The target was a D,D-heptose 1,7-bisphosphate phosphatase from unclassified Acidobacteriota.

Target sequence: MHRAIFMDRDGTVSEDVGYMYHAGLYKVFSWTGPAIRKINDSGMKAVLITNQSGVGRGYFDEADVEQVHRILHAELAVHGAKLDGVYVCVHHPAAGCDCRKPNPGMLLQAQRDMNIDLTRSFVIGDKYVDIETAHNAGAKGILVLTGFGQQEREKHERHLHQPDLVVQNLIEAVDSILNGVL

Starting minibinder sequence: MKLSKGDVRFIFFLNKKTLEIIIGIRDIDDGIDEQSRKIEDISEEEYLELMEQVVRDFYEDNDLDVSEEEIEEVIKENEEKAKEAYKYAKELLQ

The predicted pose of the binder on its target:
């Protein structure tokens, strides 16, 4: 069984600029390529998970999401990095689907697809919904302070699911995992 | 529970399926409150006026204790984003 690092997209891997139907606004953080390369070199699976409700809301379609992900893959390739899996929930928030965070459906699918031990795996995100997703799957949750993370941390007493670790950004989260801090 | 001014983002985009240009108020939980106009029916100036009204209505409707100066700063911060969305929408439709 493999260990995995699951990463949220907006606010964690890349800047959160609202609905990302326009790929020209997409900006990958400068540390993302190096961070994912470290995951690749470690032998852990690097997996992207993301809620993209704009599709279910009818604002854009799956092809628009795929275009953004092509830019991401190209940026990672500059650093010799790759994602081992990409999972996207496209449903409207009210759809009652199994995949939209904080439901663990994307993590459970990755477990089936890649033989992942979720109890030895990590979720990195900028919102407490990412922490809840991790805990609902038996994984550890790491909060980054990019995106909404600073605001989430300032309101921490309102959440039942507290991060297992809080760090500044994605590469610090990856470094902490690989150095055995968790 | 009352929202704070940092709990939302104002977002600007074209719905390519309806050909409507949108101003949305998106919260951290992916809730959205939006205003839309057919892109063919609104000028850039009118879209910016709509953005200003949406911002002002947000602060009034949520009883946020902010000064007129603070509201004007938010409008200014979002003006360039709104202009970019409008320009992109017009270019996409050419």
């Amino acid at each position: 069984m493999h260990r995995a690092i699951f990463m949220d997209r907006d606010g964690t891997v890349s800047e959160d600029v609202g609905y990302m139907y326009h790929a020209g606004l997409y900006k990958v953080f400068s540390w993302t390529g190096p961070a994912i390369r470290k995951i690749n070199d470690s032998g852990m699976k690097a997996v992207l998970i993301t809620n993209q409700s704009g599709v279910g809301r009818g604002y854009f379609d799956e092809a628009d999401v795929e275009q953004v992900h092509r830019i991401l893959h190209a940026e990672l390739a500059v650093h010799g990095a790759k994602l081992d899996g990409v999972y996207v929930c496209v449903h409207h928030p009210a759809a009652g689907c199994d995949c939209r965070k904080p439901n663990p459906g994307m993590l459970l699918q990755a477990q089936r697809d890649m033989n992942i031990d979720l109890t030895r795996s990590f979720v990195i995100g900028d919102k407490y919904v990412d922490i809840e997703t991790a805990h609902n799957a038996g994984a550890k949750g790491i909060l980054v302070l990019t995106g909404f993370g600073q605001q989430e941390r300032e309101k921490h007493e309102r959440h039942l699911h507290q991060p297992d670790l809080v760090v500044q950004n994605l590469i610090e989260a990856v470094d902490s995992i690989l150095n055995g801090v968790l | 529970m009352k929202l704070s001014k940092g709990d939302v983002r104002f977002i600007f985009f074209l719905n390519k399926k309806t050909l409507e240009i949108i101003i949305g108020i998106r919260d951290i939980d992916d809730g959205i409150d939006e205003q839309s106009r057919k892109i063919e029916d609104i000028s850039e100036e009118e879209y910016l006026e709509l953005m200003e009204q949406v911002v002002r209505d947000f602060y009034e409707d949520n009883d946020l204790d902010v000064s007129e100066e603070e509201i004007e700063e938010v409008i200014k911060e979002n003006e360039e984003k709104a202009k970019e969305a409008y320009k992109y929408a017009k270019e996409l439709l050419q």

All structures and changes in binding described here were predicted by computation, and none was measured.

In the first round, mutating binder aspartate 30 to histidine was predicted to destabilize the complex strongly. Asp30, on the third strand, had formed a salt bridge with target Arg100 and hydrogen bonds with Tyr19, Ser53 and Arg57. The variant could not be placed reliably, probably because histidine lacks the negative charge suited to this site.

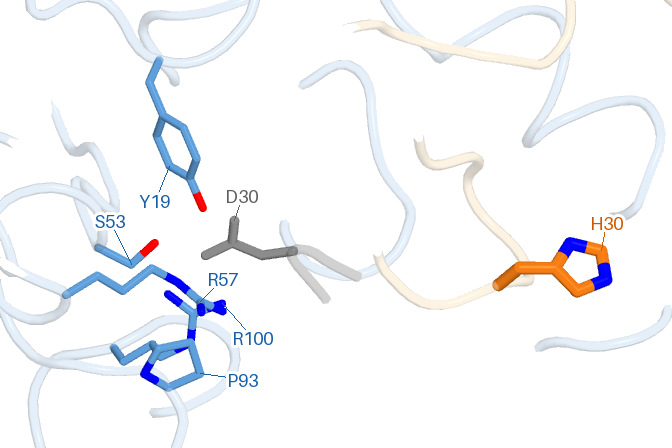
Aspartate 30 to histidine, overlaid on the parent's pose near target Tyr19, Ser53, Arg57 and Arg100, with the old side chain gray, the new one orange and target residues blue. These views use one predicted model apiece and draw its polar contacts as dashes; the text goes by what most predictions agree on, which may be fewer bonds.

Changing binder aspartate 30 to alanine was also predicted to destabilize the complex greatly, and left its arrangement uncertain. With a small replacement faring like a large one, the missing carboxylate was a likelier cause than crowding.

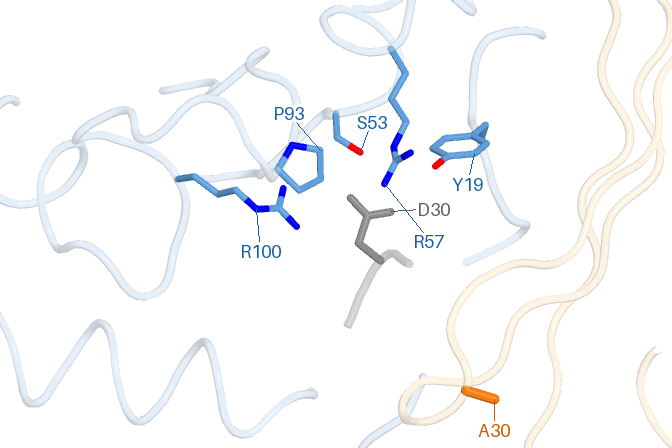
Aspartate 30 to alanine, overlaid on the parent's pose near target Tyr19, Ser53, Arg57 and Arg100.

Binder phenylalanine 13 to methionine, with asparagine 15 to tryptophan, brought a large predicted destabilization. On the first strand, Phe13 had lain against target Tyr19, Tyr21 and Tyr59, while Asn15 hydrogen-bonded to the Gly58 backbone. The binder shifted, Met13 kept only Tyr21, and Trp15 found no lasting partner. Either mutation could have been responsible.

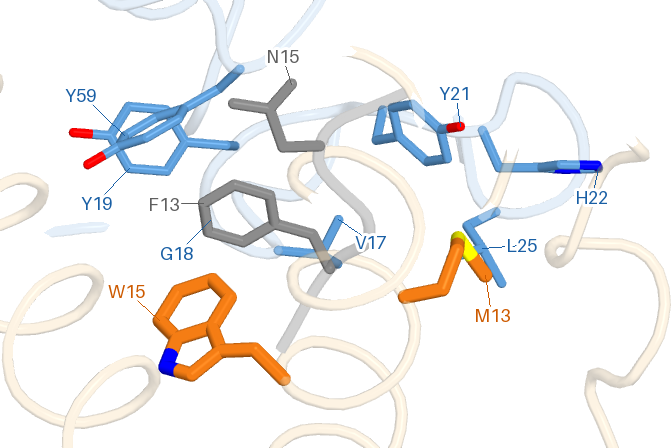
Phenylalanine 13 to methionine and asparagine 15 to tryptophan, with target Tyr19, Tyr21 and Tyr59.

Round four combined binder leucine 14 to tryptophan with glutamate 34 to phenylalanine and was predicted to destabilize the complex. Trp14 reached target Met20 and His22, but Phe34 could not reproduce the glutamate's hydrogen bond to target Tyr59 and only grazed that ring. The added aromatic surface apparently did not offset the losses.

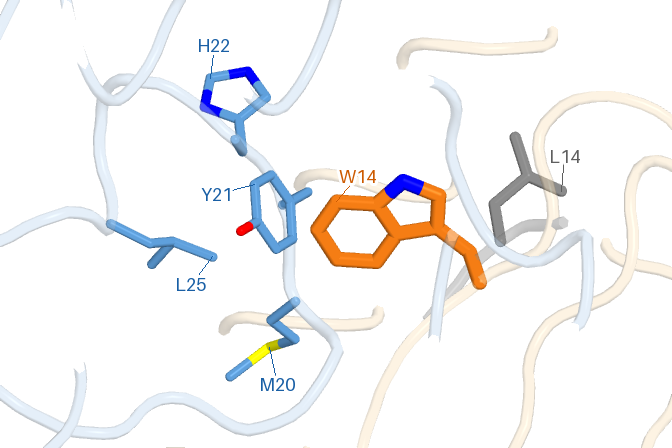
Leucine 14 to tryptophan, with target Met20, Tyr21 and His22.

Destabilization was again predicted for binder phenylalanine 13 to tyrosine. The ring retained target Tyr21 and Tyr59 but left Tyr19, and binder Asn15 and Ile22 lost contact with Tyr59. The added hydroxyl may have disturbed the fit among these tyrosines.

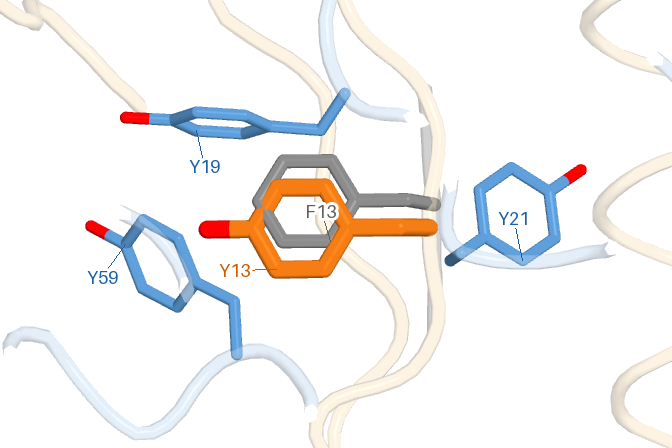
Phenylalanine 13 to tyrosine, with target Tyr19, Tyr21 and Tyr59.

Mutating binder phenylalanine 12 to leucine was predicted to stabilize the complex, and this variant became the parent. Phe12 had made no persistent contact, whereas Leu12 rested against target Tyr19 and Tyr21 and formed backbone-to-backbone hydrogen bonds with Gly18 and Met20. Binder Phe13 exchanged those tyrosines for target Met20 and Phe60. The smaller side chain probably let the first strand pair with the target loop.

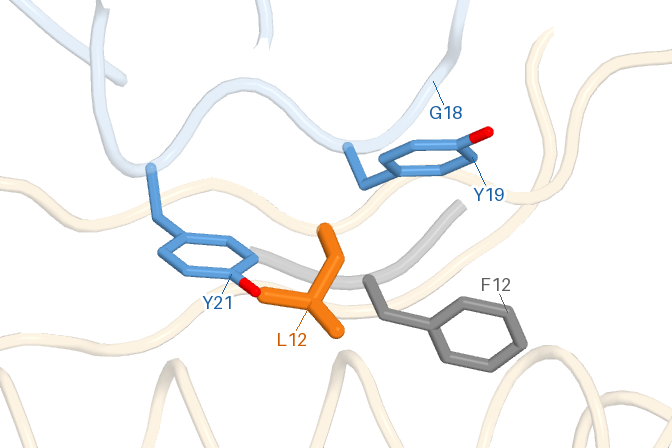
Phenylalanine 12 to leucine, with target Gly18, Tyr19 and Tyr21.

Together, binder leucine 12 to glutamine and aspartate 30 to serine were predicted to destabilize the complex severely. No dependable structure emerged. Glutamine made a nonpolar contact polar, and serine removed the charge that now paired with target Arg57 and Arg100. The earlier Asp30 variants suggested that the latter loss could have sufficed.

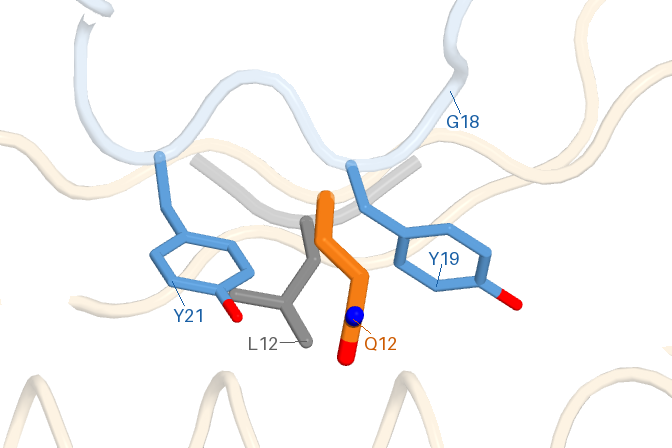
Leucine 12 to glutamine, with target Gly18, Tyr19 and Tyr21.

In round eight, binder phenylalanine 13 to tryptophan plus asparagine 15 to phenylalanine gave a large predicted destabilization. The binder settled differently, with Trp13 leaving target Tyr59, spreading onto Tyr21 and His22 and hydrogen-bonding to Asp64. Phe15 lost the asparagine's bond to target Gly58, so broader contact at one position came with none at the other.

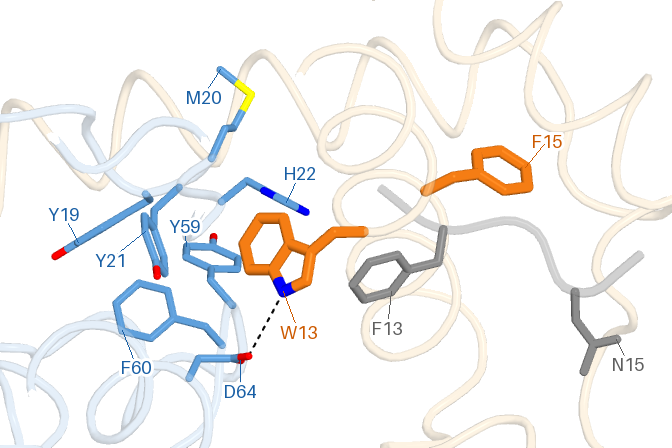
Phenylalanine 13 to tryptophan and asparagine 15 to phenylalanine, with the parent overlaid on the new pose near target Tyr21, His22, Tyr59 and Asp64.

Binder glycine 6 to lysine, paired with alanine 85 to isoleucine, was predicted to destabilize the complex considerably. Loop residue 6 remained peripheral, and Ile85 on the second helix still met target Tyr21. However, binder Leu12 lost its bond to target Gly18, and binder Arg9 its bond to target Asp16. Extra bulk at position 85 may have displaced the first strand, although the mutations were not separated.

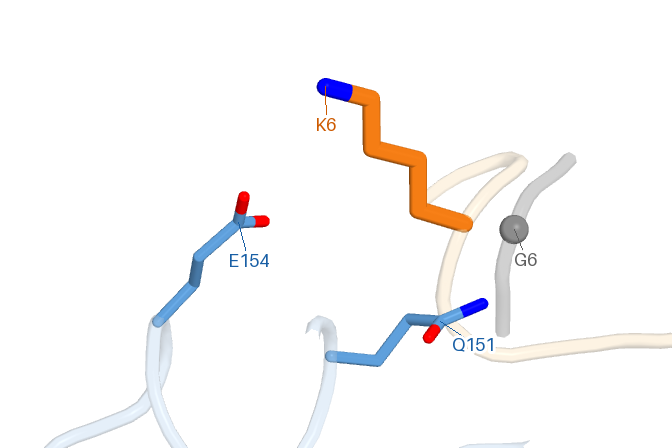
Glycine 6 to lysine, with target Gln151 and Glu154.

Reverting binder leucine 12 to phenylalanine while changing glutamate 34 to lysine was predicted to weaken the complex greatly. The backbone pairing with target Gly18 and Met20 disappeared, and binder Ile11 and Phe13 returned to target Tyr19. Lys34 also lost the hydrogen bond to target Tyr59.

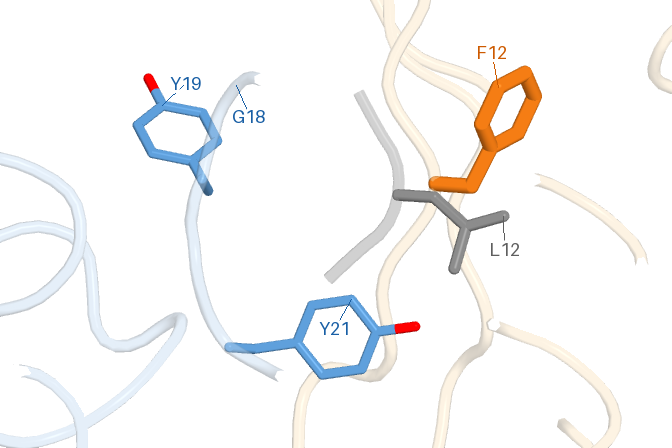
Leucine 12 to phenylalanine, with target Gly18, Tyr19 and Tyr21.

A large destabilization was predicted for binder valine 8 to tryptophan with isoleucine 28 to tryptophan. Val8 had only brushed target Phe148, while loop residue Ile28 had nestled against Phe148 and Glu152, its backbone bonded to Lys127. The variant's position was unresolved, perhaps because one or both indoles were too large.

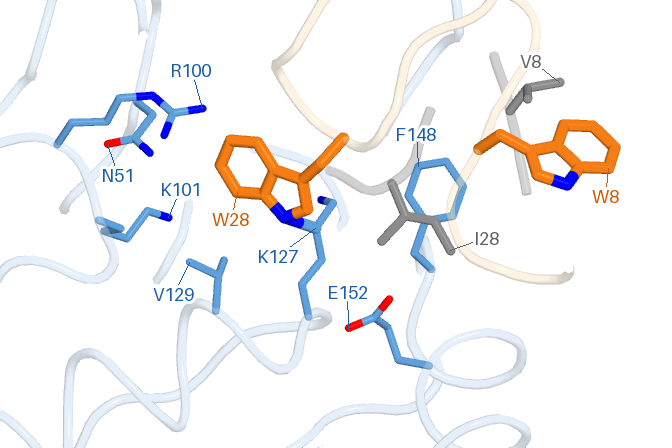
Valine 8 to tryptophan and isoleucine 28 to tryptophan, with target Lys127, Phe148 and Glu152.

Binder aspartate 63 to glycine, in round twelve, left predicted stability essentially unchanged and was not retained. This loop position had no sustained contact with the target before or after.

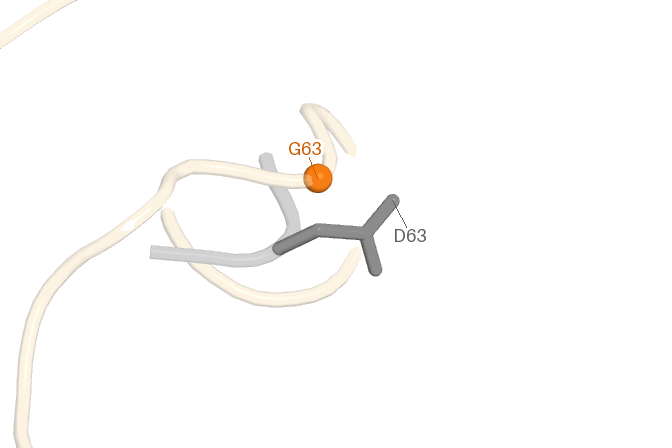
Aspartate 63 to glycine, with the parent overlaid on the new pose and no target residue near enough to draw.

Mutating binder serine 4 to tyrosine and tyrosine 88 to tryptophan was predicted to destabilize the complex strongly. Ser4 had been outside the interface, and Tyr88 on the second helix had leaned on target His22. A larger ring there may have fitted poorly, but the modelled complex was too uncertain to show a cause.

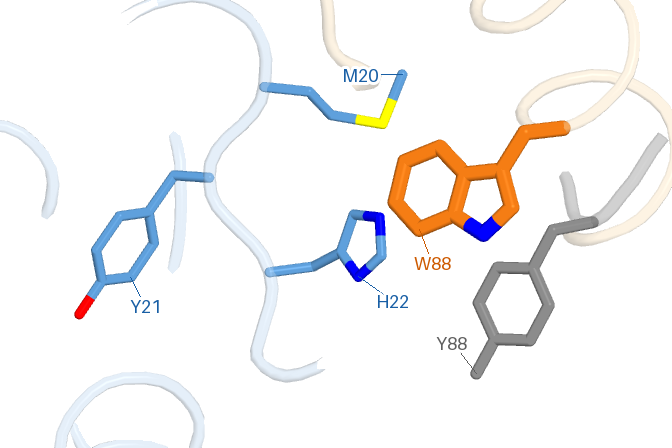
Tyrosine 88 to tryptophan, with target Met20, Tyr21 and His22.

For binder glutamate 84 to glycine, no appreciable change in stability was predicted, and the parent was kept. This helical residue lost its hydrogen bond and most of its contact with target Tyr21, which suggested that they contributed little.

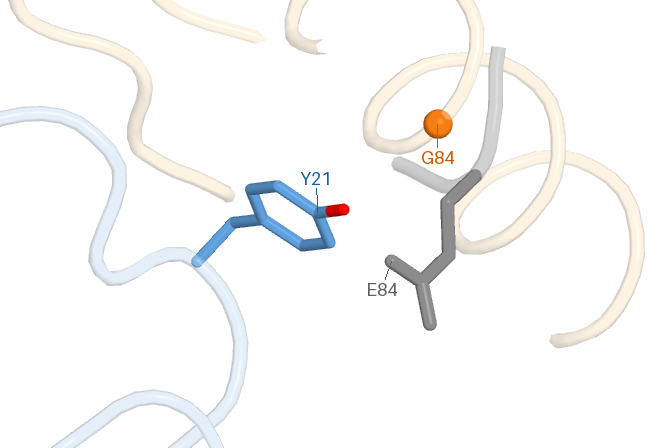
Glutamate 84 to glycine, with target Tyr21.

Binder alanine 85 to glutamate was predicted to destabilize the complex. Glu85 added hydrogen bonds to target Tyr21 and His22, but binder Leu12 and Arg9 lost their bonds to the backbone of target Gly18 and Asp16. The same losses had accompanied Ile85, suggesting that a small residue here left room for the first strand to seat.

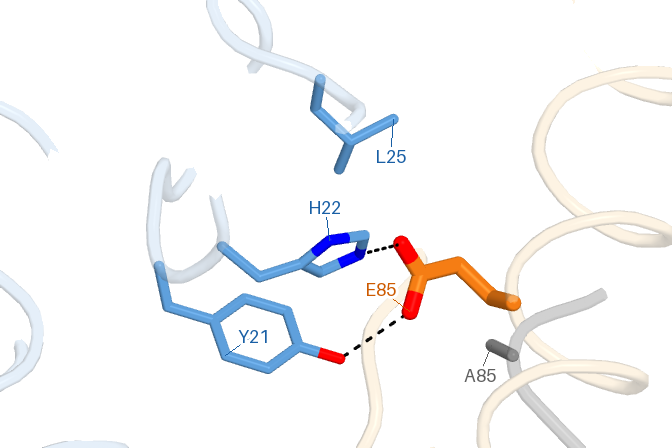
Alanine 85 to glutamate, with target Tyr21, His22 and Leu25.

Round sixteen changed binder lysine 16 to alanine and was predicted to destabilize the complex sharply. The mutation removed a loop salt bridge to target Asp64, and the binder could no longer be positioned with confidence. That charge pair may have helped orient it.

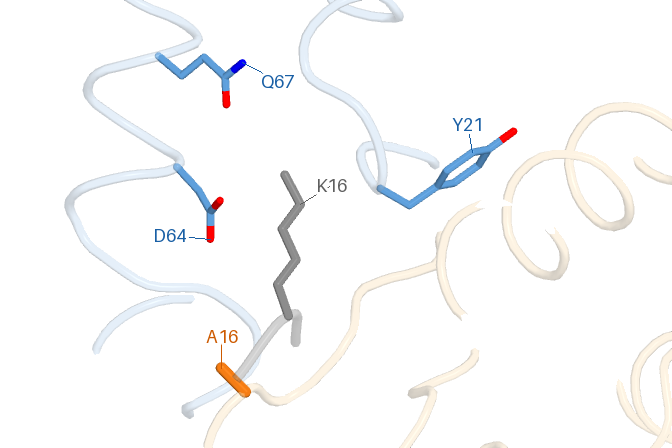
Lysine 16 to alanine, overlaid on the parent's pose near target Tyr21, Asp64 and Gln67.

Binder isoleucine 32 to valine with serine 36 to isoleucine was predicted to stabilize the complex, giving a new parent. Val32 preserved the contacts with target Arg57 and Tyr59, and Ile36 came into light contact with Tyr59. Both residues suit a strand, but the small contact changes neither explained the gain well nor showed which mutation supplied it.

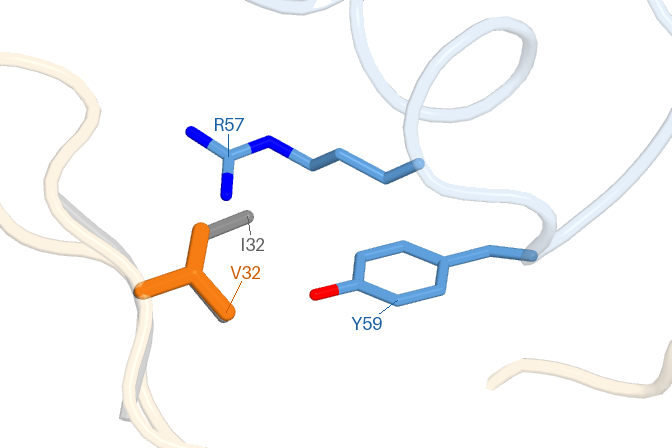
Isoleucine 32 to valine, with target Arg57 and Tyr59.

Binder glutamate 34 to glutamine, combined with glutamate 84 to arginine, produced a large predicted destabilization. Gln34 kept the hydrogen bond to target Tyr59. Arg84 moved from the edge of target Tyr21 to Leu25, near the like-charged Lys27, and binder Leu12 lost its bond to target Gly18. Repulsion was a plausible cause, though neither mutation was tested alone.

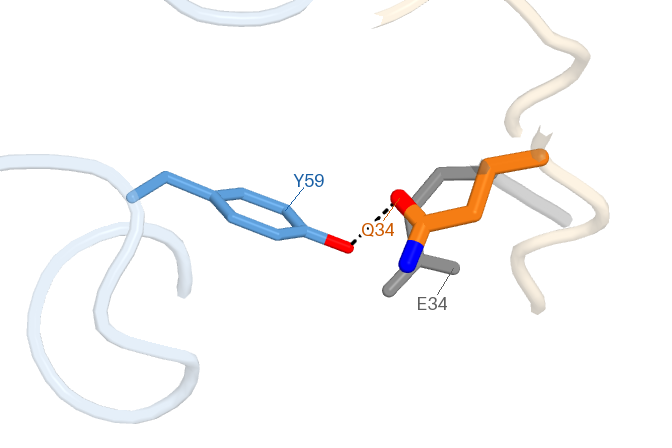
Glutamate 34 to glutamine, with target Tyr59.

The best design came from round seventeen and carried phenylalanine 12 to leucine, isoleucine 32 to valine and serine 36 to isoleucine. It was predicted to form a much more stable complex than the starting design, with a confidently modelled interface.

Final sequence: MKLSKGDVRFILFLNKKTLEIIIGIRDIDDGVDEQIRKIEDISEEEYLELMEQVVRDFYEDNDLDVSEEEIEEVIKENEEKAKEAYKYAKELLQ

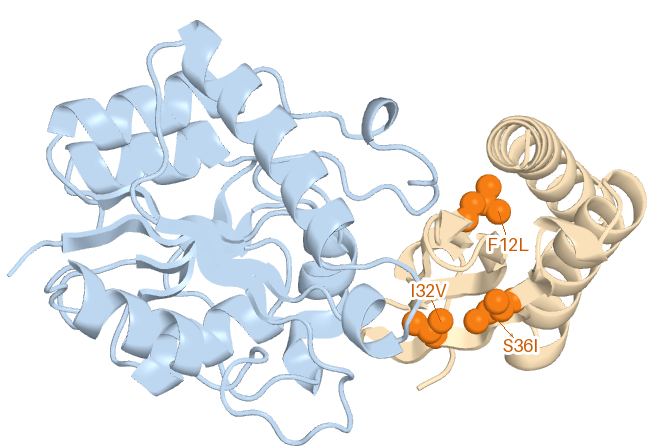
The final complex, with the target pale blue, the binder pale orange and side chains differing from the start as orange spheres.

Overall, the predictions favored a binder whose first strand paired with the target backbone at Gly18 and Met20, supported by leucine at binder position 12 and a small residue at 85. They favored aspartate at 30, facing target Ser53, Arg57 and Arg100, and phenylalanine at 13, against target Met20, Tyr59 and Phe60. Lysine was preferred to alanine at 16, although its salt bridge to target Asp64 was not among the final contacts.

Around target Gly58 and Tyr59, the best design offered hydrogen bonds from Asn15 and Glu34 and branched nonpolar residues at 32 and 36. Binder Ile28 met target Phe148, and binder Tyr88 met target Tyr21 and His22. Support for these positions was less direct, since they were only mutated in pairs. The predictions argued against removing the charge at 30 or 16, enlarging 85 or introducing bulky aromatics at the interface, and new side-chain contacts did not compensate when the strand pairing loosened.